# Reading an antibody interface with HmoA, mutation by mutation

The target is the heme-degrading monooxygenase HmoA from Actinomycetes.

Target sequence: MILEVALIDIRPGEEEAFAAAYRKAHPIVRGTPGFRSIRMTRGVESPSRFVLLVEWDSVEAHLENFRASERFNEWRGLIGQYFAGPPLVEHFTDVPTDA

Starting antibody Fv: VH: QVQLVQSGAEVKKPGASVKVSCKASGYIFTLAYLHWVRQAPGQGLEWMGYILPIFGGTNYHQNFKDRVTMTRDTSISTAYMELSRLRSDDTAVYYCARSNPRRLWYNSLDPWGQGTTVTVSS VL: DIVMSQSPSSLSASVGDRVTITCKSSQSLSQSQSLVIKPAWYQQKPGKSPKLLIYWASYLQSGVPDRFSGSGSGTDFTLTISSLQPEDFATYYCQQDYKGITFGQGTKLEIK

Predicted complex (target, then binder):
């Protein structure tokens, strides 16, 4: 399991429009082979900052099945207009607890 | 530092194939898309496609998809582009270039390899 | 393919001049999708590989002098050199990445 983390800054005043666009767009991600879960979070201290959390079977599932597909073009086409800058996107694995 | 180092110049006859290599260093080779771009003499830049080294998945521009094959060897951090059934108008400098793996929702290409000149003449 | 049309095709300018190069994306796809086009800009000197200057329409690449700037949105984008230096003689390309990568045809900048 791999966690995709996208740090997304939204233009001030457009946060609700972005959230509405995300609600329309998130099924596109859910339909992807190797998808596990998706969650969009909004900053408390910085209300124009969002963190997208997507669990994938692997980095390959994210990059091959979603990023390299027409699904990604549709996704970016729906939500990308609100970005204040290019999202920072990285992948993480769990740090084990209680082996 | 991130570097892409390409193989040397090639001279080929029409109908032959050419295989250009691109050796990467200074980053995690498997996590960044690697693109191939060519430039005919006196002309602009023409995108040919990319490979994602972790799986080897490719995306080819329509103009090349019947003649190009992009591969990689992850054990030596090297990507390859092979163009078959060469014509004289395939004479160009061929570049490899890396997408930024941390801004992967938008492709910008940095760095570029030094280029490989391929000359196709009878 | 999305067409990226640059203008001018070439220009000559003097050291110290302000130079502006424009790039327009085609309207052949949905207008909402054109709103997400955020081009990159490259400099290419004779005999050399391209060098990234600007990404995401307006972000300056690390190590690039701050006399270079990018702006624009929608379909119309500009690269500006605020005070031209002798080393800025080059060809400049814009680039989009929606449904593959397309470069503009290039703008050759000659220094008088």
């Amino acid at each position: 399991m791999i966690l995709e983390v996208a740090l997304i800054d939204i233009r001030p005043g457009e946060e609700e429009a972005f959230a509405a666009a995300y609600r329309k767009a998130h099924p596109i991600v859910r339909g992807t082979p190797g998808f596990r879960s998706i969650r969009m979070t909004r900053g408390v201290e910085s209300p124009s900052r969002f963190v997208l959390l997507v669990e994938w079977d692997s980095v390959e599932a994210h990059l091959e099945n979603f990023r390299a597909s027409e699904r990604f073009n549709e996704w970016r086409g729906l939500i990308g207009q609100y970005f204040a800058g290019p999202p920072l996107v990285e992948h993480f694995t769990d740090v084990p607890t209680d082996a | 530092q991130v570097q892409l180092v390409q193989s040397g110049a090639e001279v080929k006859k029409p109908g032959a194939s050419v295989k250009v290599s691109c050796k990467a260093s200074g980053y995690i080779f498997t996590l960044a898309y690697l693109h191939w771009v060519r430039q005919a003499p006196g002309q602009g830049l023409e995108w040919m496609g990319y490979i994602l080294p972790i799986f080897g998945g490719t995306n080819y521009h329509q103009n090349f998809k019947d003649r190009v094959t992009m591969t990689r060897d992850t054990s030596i951090s090297t990507a390859y582009m092979e163009l078959s059934r060469l014509r004289s108008d395939d004479t160009a400098v061929y570049y490899c270039a890396r997408s930024n793996p941390r801004r992967l929702w938008y492709n910008s290409l940095d760095p570029w390899g030094q280029g490989t000149t391929v000359t196709v003449s009878s | 393919d999305i067409v990226m049309s640059q203008s001018p095709s070439s220009l000559s300018a003097s050291v110290g001049d302000r130079v502006t190069i424009t790039c327009k994306s085609s309207q052949s796809l949905s207008q909402s999708q054109s709103l997400v086009i955020k081009p990159a800009w490259y400099q290419q000197k004779p005999g050399k590989s391209p060098k990234l200057l600007i990404y995401w329409a307006s972000y300056l690449q690390s190590g690039v002098p701050d006399r270079f700037s990018g702006s624009g949105s929608g379909t119309d984008f500009t690269l500006t050199i605020s005070s031209l230096q002798p080393e800025d003689f080059a060809t400049y390309y814009c680039q989009q990445d929606y449904k593959g990568i397309t470069f503009g045809q290039g703008t050759k900048l000659e220094i008088k």

Every structure and outcome here comes from a model's prediction rather than an experiment.

## CDR-H3 and the light-chain loops

The first candidate combines VH Trp105Val in CDR-H3 with VL Trp56Leu in CDR-L2, numbering each chain sequentially. Computationally, it binds far less favorably than the parent sequence, the best design so far, and is set aside.

In the parent, VH Trp105 fills a hydrophobic pocket lined by target Ala6, Ile8, Leu52, Phe72, Trp75, Phe83, Pro87 and Val89. VL Trp56 lies along the target loop from Phe83 to Pro86. The mutant cannot be placed reliably on the target, so its contacts are unknown. Smaller side chains probably cover these surfaces poorly, though the pair cannot show which loss matters more.

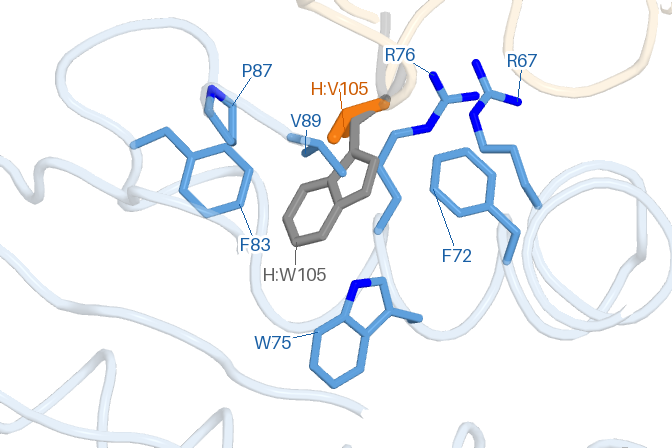
VH Trp105Val near target Phe72, Trp75 and Phe83, with the old side chain gray, the new one orange and target residues blue. Throughout, dashed lines are the polar contacts of just the one model drawn; some don't hold up in repeat predictions, and the text doesn't count them.

The VL Asp97Ile variant, in CDR-L3, is compared with the parent sequence, and its predicted binding is far worse. Aspartate forms a salt bridge with target Arg76, whereas isoleucine keeps only the backbone hydrogen bond to it. VH Phe55 and VH Leu104 also lose contacts. The likely cost is leaving a positive charge at the interface without its partner.

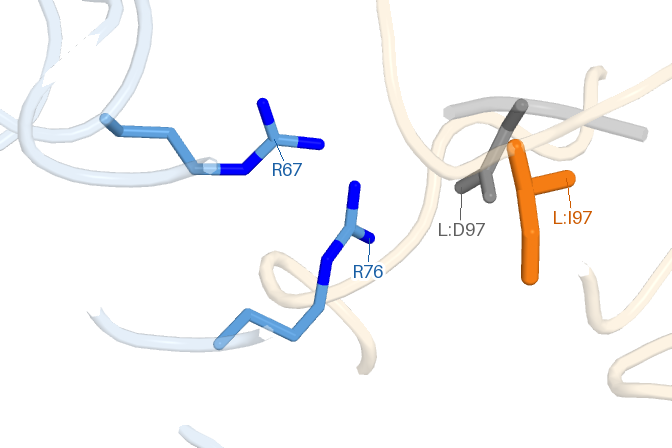
VL Asp97Ile with target Arg67 and Arg76.

Carrying VL Lys99Thr in the same loop, the binder is essentially unchanged in modelled binding. Lysine rests against target Asn73, while the shorter threonine hardly reaches it. That contact appears to be worth little, and with no gain, the parent keeps its lysine.

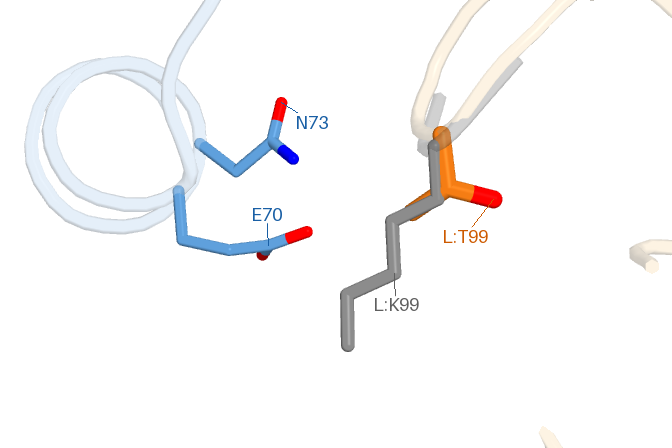
VL Lys99Thr with target Glu70 and Asn73.

With VH Leu104Gly and VH Tyr106Gly in CDR-H3, predicted binding weakens sharply. The leucine sits against target His62, Leu63, Arg67 and Val89, and the tyrosine against Arg76, Phe83 and Pro87. The glycines offer only backbone hydrogen bonds, to target Pro87 and Arg67 respectively, and neighboring VH Arg103 loses its hold. Lost packing and a floppier loop probably outweigh the contacts that appear elsewhere.

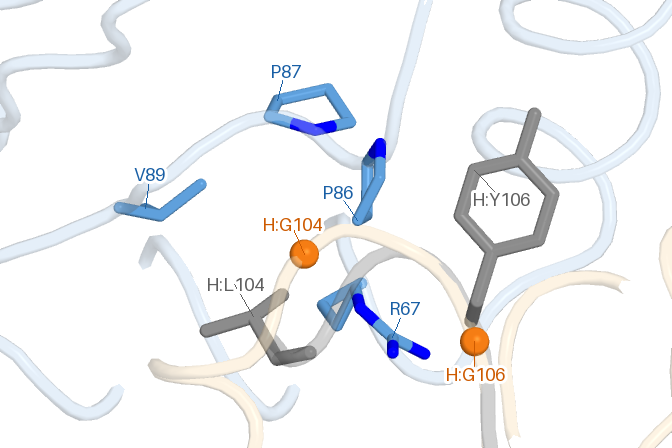
VH Leu104Gly and Tyr106Gly, with the old binder overlaid on the new pose, near target Arg67, Pro86, Pro87 and Val89.

## CDR-H3 with CDR-H1 and CDR-L2

Computationally, the binder carrying VH Tyr33Phe in CDR-H1 and VH Arg103Leu in CDR-H3 binds more favorably than the parent sequence, and takes its place.

Without the hydroxyl, VH Phe33 gives up a hydrogen bond to the backbone of target Leu63, but touches Ala68 as well as Arg67. VH Leu103 loses arginine's hydrogen bond to the backbone of target Pro86 while staying against Pro86 and Leu88. Polar groups must shed water to bind, and these bonds may not repay that cost. Either mutation could be responsible.

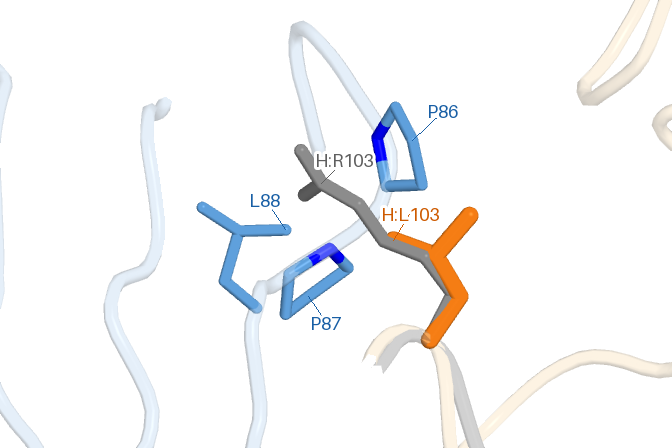
VH Arg103Leu with target Pro86, Pro87 and Leu88.

A candidate with VH Leu104Trp and VH Trp105Phe is weighed against this new parent, and its binding is predicted to be worse. VH Trp104 keeps leucine's contacts and adds target His62 and His91. VH Phe105 stays among the pocket's aromatic residues but no longer reaches target Ala6, Ile8 or Leu52. Extra bulk at the first site or a poorer fit at the second could explain the drop.

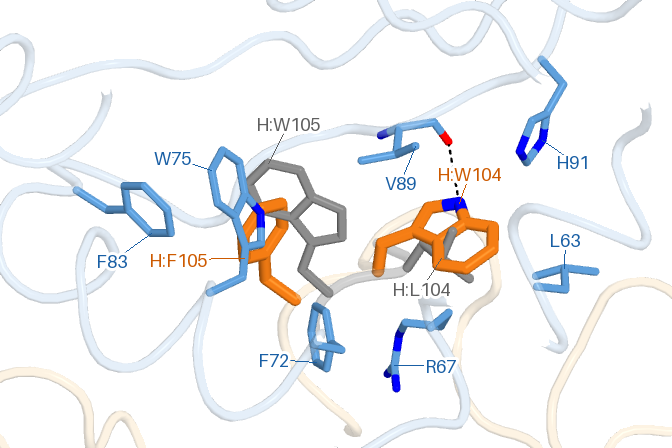
VH Leu104Trp and Trp105Phe with target Leu63, Phe72, Trp75, Phe83 and His91.

Carrying VH Trp105Ile alone, the binder is severely impaired in predicted binding. Isoleucine preserves the backbone hydrogen bond to target Arg76 and still meets Phe72, Pro87 and Val89. It loses target Trp75 and Phe83, along with Ala6, Ile8 and Leu52. Hydrophobicity alone seems insufficient in a pocket whose aromatic walls suit a broad, flat ring.

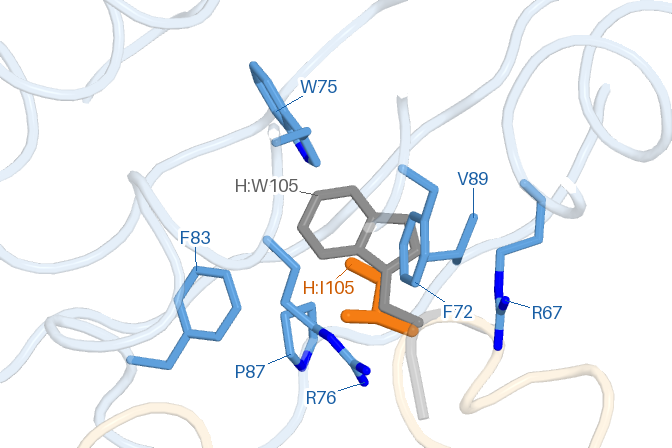
VH Trp105Ile with target Phe72, Trp75, Arg76 and Phe83.

With VL Trp56Ser, modelled binding weakens. Tryptophan covers target Phe83, Ala84, Gly85 and Pro86, while serine makes no lasting contact. Glycine and proline offer a surface that a ring can lie against, and serine is probably too small to use it. The effect also spreads to VH Trp105, which slips away from target Ala6, Ile8 and Leu52.

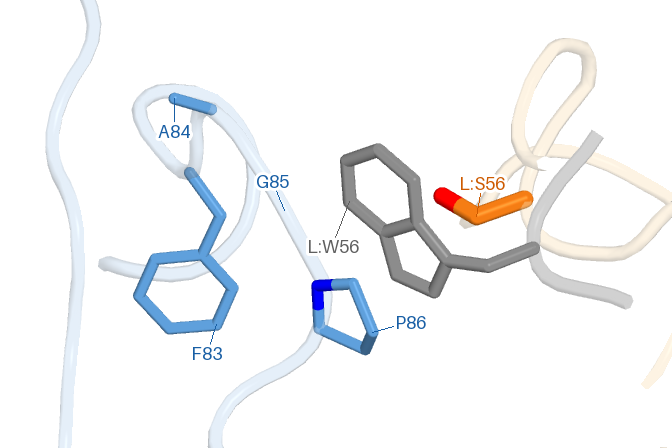
VL Trp56Ser with the target loop from Phe83 to Pro86.

Computationally, the candidate carrying VH Phe33Tyr and VH Leu104Phe binds far less favorably than the parent sequence. The restored tyrosine regains its hydrogen bond to target Leu63 and leaves Ala68. VH Phe104 retains leucine's contacts and adds target His62. These contacts do not explain so large a fall, and neither mutation can be blamed alone.

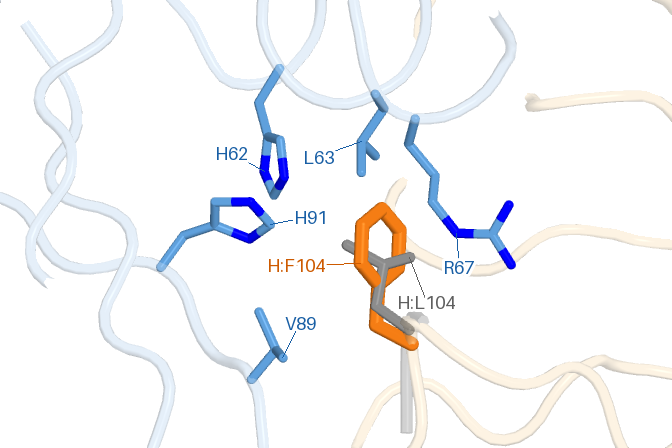
VH Leu104Phe with target His62, Leu63, Arg67 and Val89.

## CDR-H2 and the target's glutamates

The VH Phe55Asn variant, in CDR-H2, is set against the parent sequence, and its predicted binding is better. Phenylalanine leans on target Glu60 and Glu64 but cannot hydrogen-bond to their carboxylates. Asparagine stays against both and donates hydrogen bonds to them, which likely suits this acidic stretch of helix. This candidate becomes the parent.

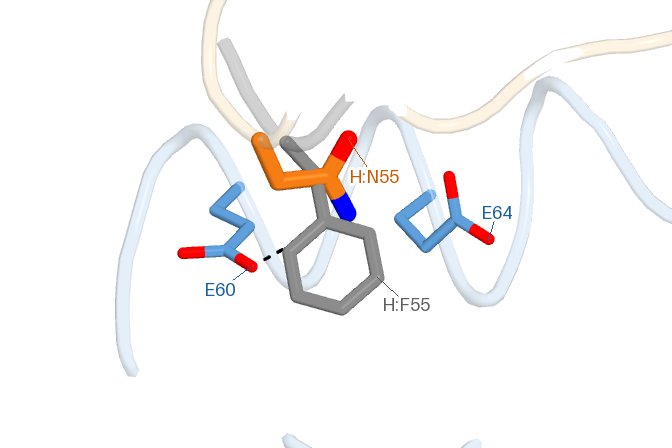
VH Phe55Asn with target Glu60 and Glu64.

Carrying VH Asn55Ser and, in CDR-H3, VH Asn107Leu, the binder is improved in computed binding, and both mutations are kept. Serine still touches both target glutamates, though it hydrogen-bonds only to Glu64. VH Leu107 settles against target Arg67, which the asparagine merely grazed, plausibly using the nonpolar stem of the arginine.

Elsewhere, VH Trp105 gains target Ile79 and VH Leu103 lets go of target Leu88. The added packing may drive the gain, but neither mutation is tested alone.

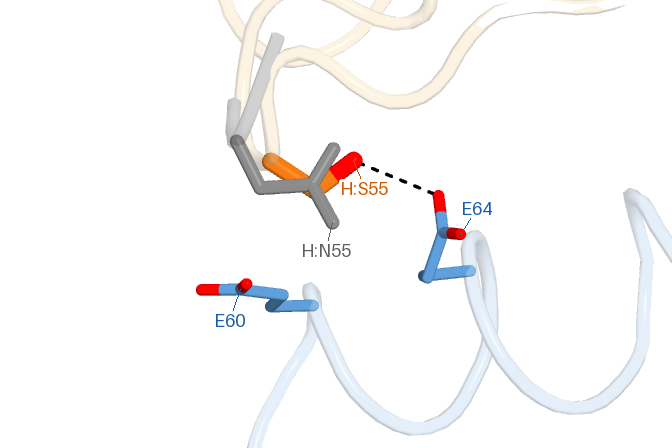
VH Asn55Ser with target Glu60 and Glu64.

## The pocket and the surfaces around it

With VH Trp105Tyr, predicted binding holds steady, and the parent keeps tryptophan. Tyrosine gives up target Ala6, Ile8, Leu52 and Ile79, and a salt bridge between VL Lys99 and target Glu70 also disappears. Unlike isoleucine, however, tyrosine stays against target Trp75 and Phe83, and it adds a hydrogen bond to Trp75. This suggests that tryptophan's full reach is dispensable when another ring engages the aromatic walls, perhaps with help from that bond.

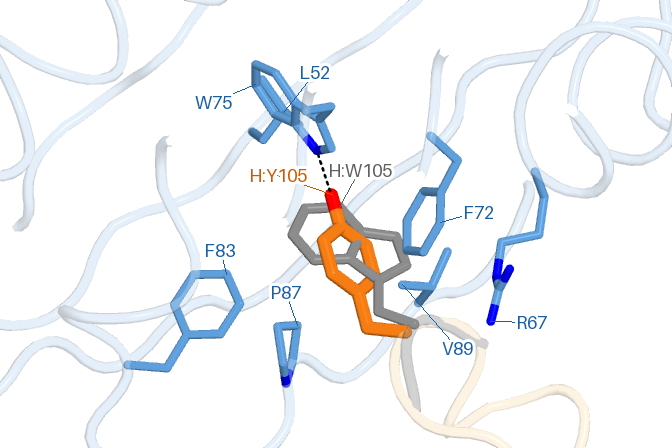
VH Trp105Tyr with target Leu52, Phe72, Trp75 and Phe83.

Computationally, the binder carrying VH Leu104Asp and VL Trp56Ile binds much less favorably than the parent sequence. Aspartate keeps the backbone hydrogen bond to target Arg67 but loses leucine's packing against Leu63, Arg67 and Val89. VL Ile56 touches only target Pro86, and VH Trp105 loses part of its reach into the pocket. A charge on a largely nonpolar patch and a poorly covered target loop may both contribute.

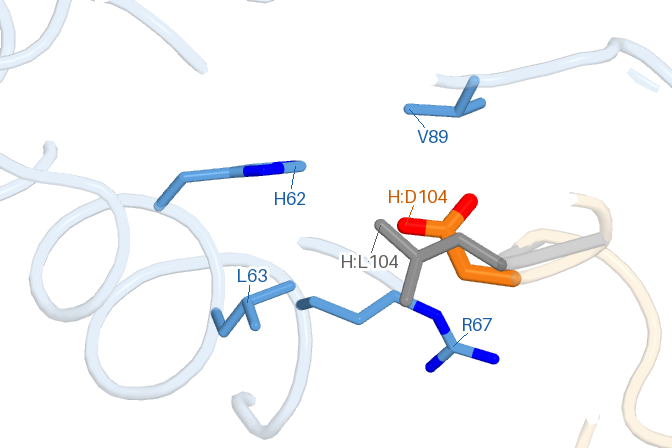
VH Leu104Asp with target His62, Leu63, Arg67 and Val89.

The candidate with VH Leu52Trp in CDR-H2 and VH Leu107Trp is compared with the parent sequence, and its modelled binding is worse. VH Trp52 keeps target Leu63 but trades Glu64 for Val59 and Glu60, while VH Trp107 meets Arg67 as leucine does. Meanwhile, VH Phe33 shifts from target Arg67 and Ala68 to Leu63, and VH Ile54 loses target Val59. One or both large rings may be displacing their neighbors.

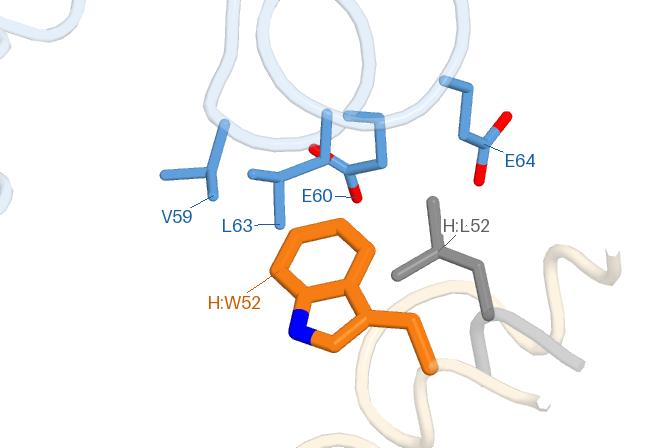
VH Leu52Trp with target Val59, Glu60, Leu63 and Glu64.

Carrying VL Trp56Tyr, the binder is about unchanged in predicted binding, so the parent stands. Tyrosine loses target Phe83 and Ala84 but still covers Gly85 and Pro86. Set beside the serine result, this suggests that a ring over the glycine and proline supplies most of this position's value.

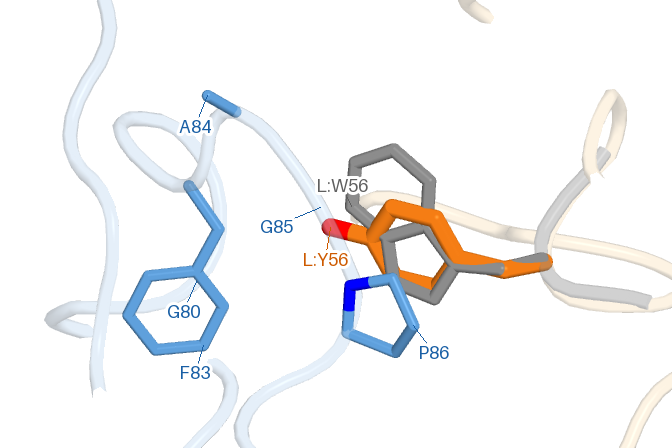
VL Trp56Tyr with target Phe83, Ala84, Gly85 and Pro86.

With VH Gly57Ser in CDR-H2 and VL Val36Tyr in CDR-L1, computed binding stays about level, and neither mutation is kept. Serine hydrogen-bonds to target Glu64, which glycine only brushes. Tyrosine keeps valine's contact with target Gly77, loses Gly80 and gains a backbone hydrogen bond to Arg76. The effects may be small or may cancel out.

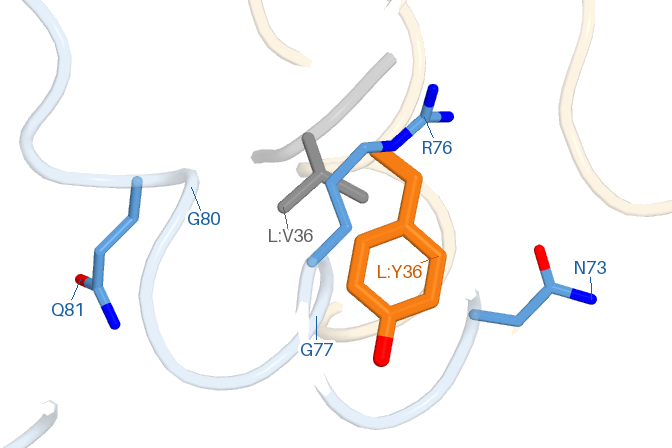
VL Val36Tyr with target Arg76, Gly77 and Gly80.

## The whole interface

The best design overall carries VH Tyr33Phe, Phe55Ser, Arg103Leu and Asn107Leu, with VL unchanged. It is predicted to bind far better than the start, and its interface is modelled with confidence.

Final sequence: VH: QVQLVQSGAEVKKPGASVKVSCKASGYIFTLAFLHWVRQAPGQGLEWMGYILPISGGTNYHQNFKDRVTMTRDTSISTAYMELSRLRSDDTAVYYCARSNPRLLWYLSLDPWGQGTTVTVSS VL: DIVMSQSPSSLSASVGDRVTITCKSSQSLSQSQSLVIKPAWYQQKPGKSPKLLIYWASYLQSGVPDRFSGSGSGTDFTLTISSLQPEDFATYYCQQDYKGITFGQGTKLEIK

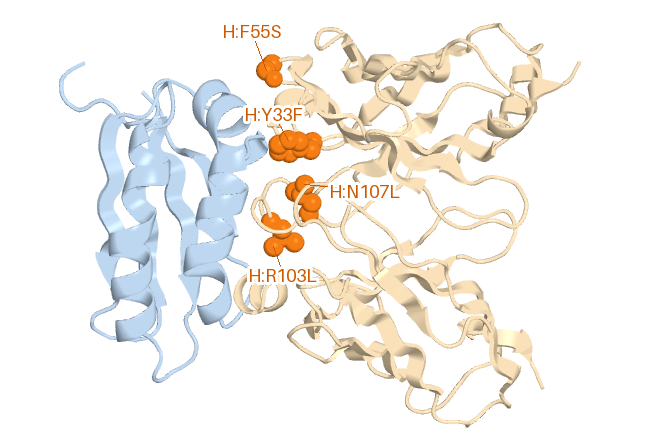
The final complex, with the target pale blue, the binder pale orange and side chains that differ from the start as orange spheres.

The predictions favor a binder anchored by tryptophan or tyrosine at VH 105, in the pocket formed around target Phe72, Trp75 and Phe83. They favor either of the same rings at VL 56, over target Gly85 and Pro86, and aspartate at VL 97 to pair with target Arg76. Leucine is the best-supported choice at VH 104, although every replacement there comes with a second mutation.

Around that core, the models prefer a small hydrogen-bond donor, asparagine or serine, at VH 55 facing target Glu60 and Glu64. On the evidence of paired mutations, they also favor nonpolar side chains nearby: phenylalanine at VH 33 and leucine at VH 107 against target Arg67, and leucine at VH 103 against target Pro86.

The predictions argue against replacing the aromatic anchors with small or aliphatic residues, or removing the charge that meets target Arg76. More tentatively, they discourage glycines flanking VH 105, an acid or a bulky ring at VH 104, and tryptophans at VH 52 and VH 107 together.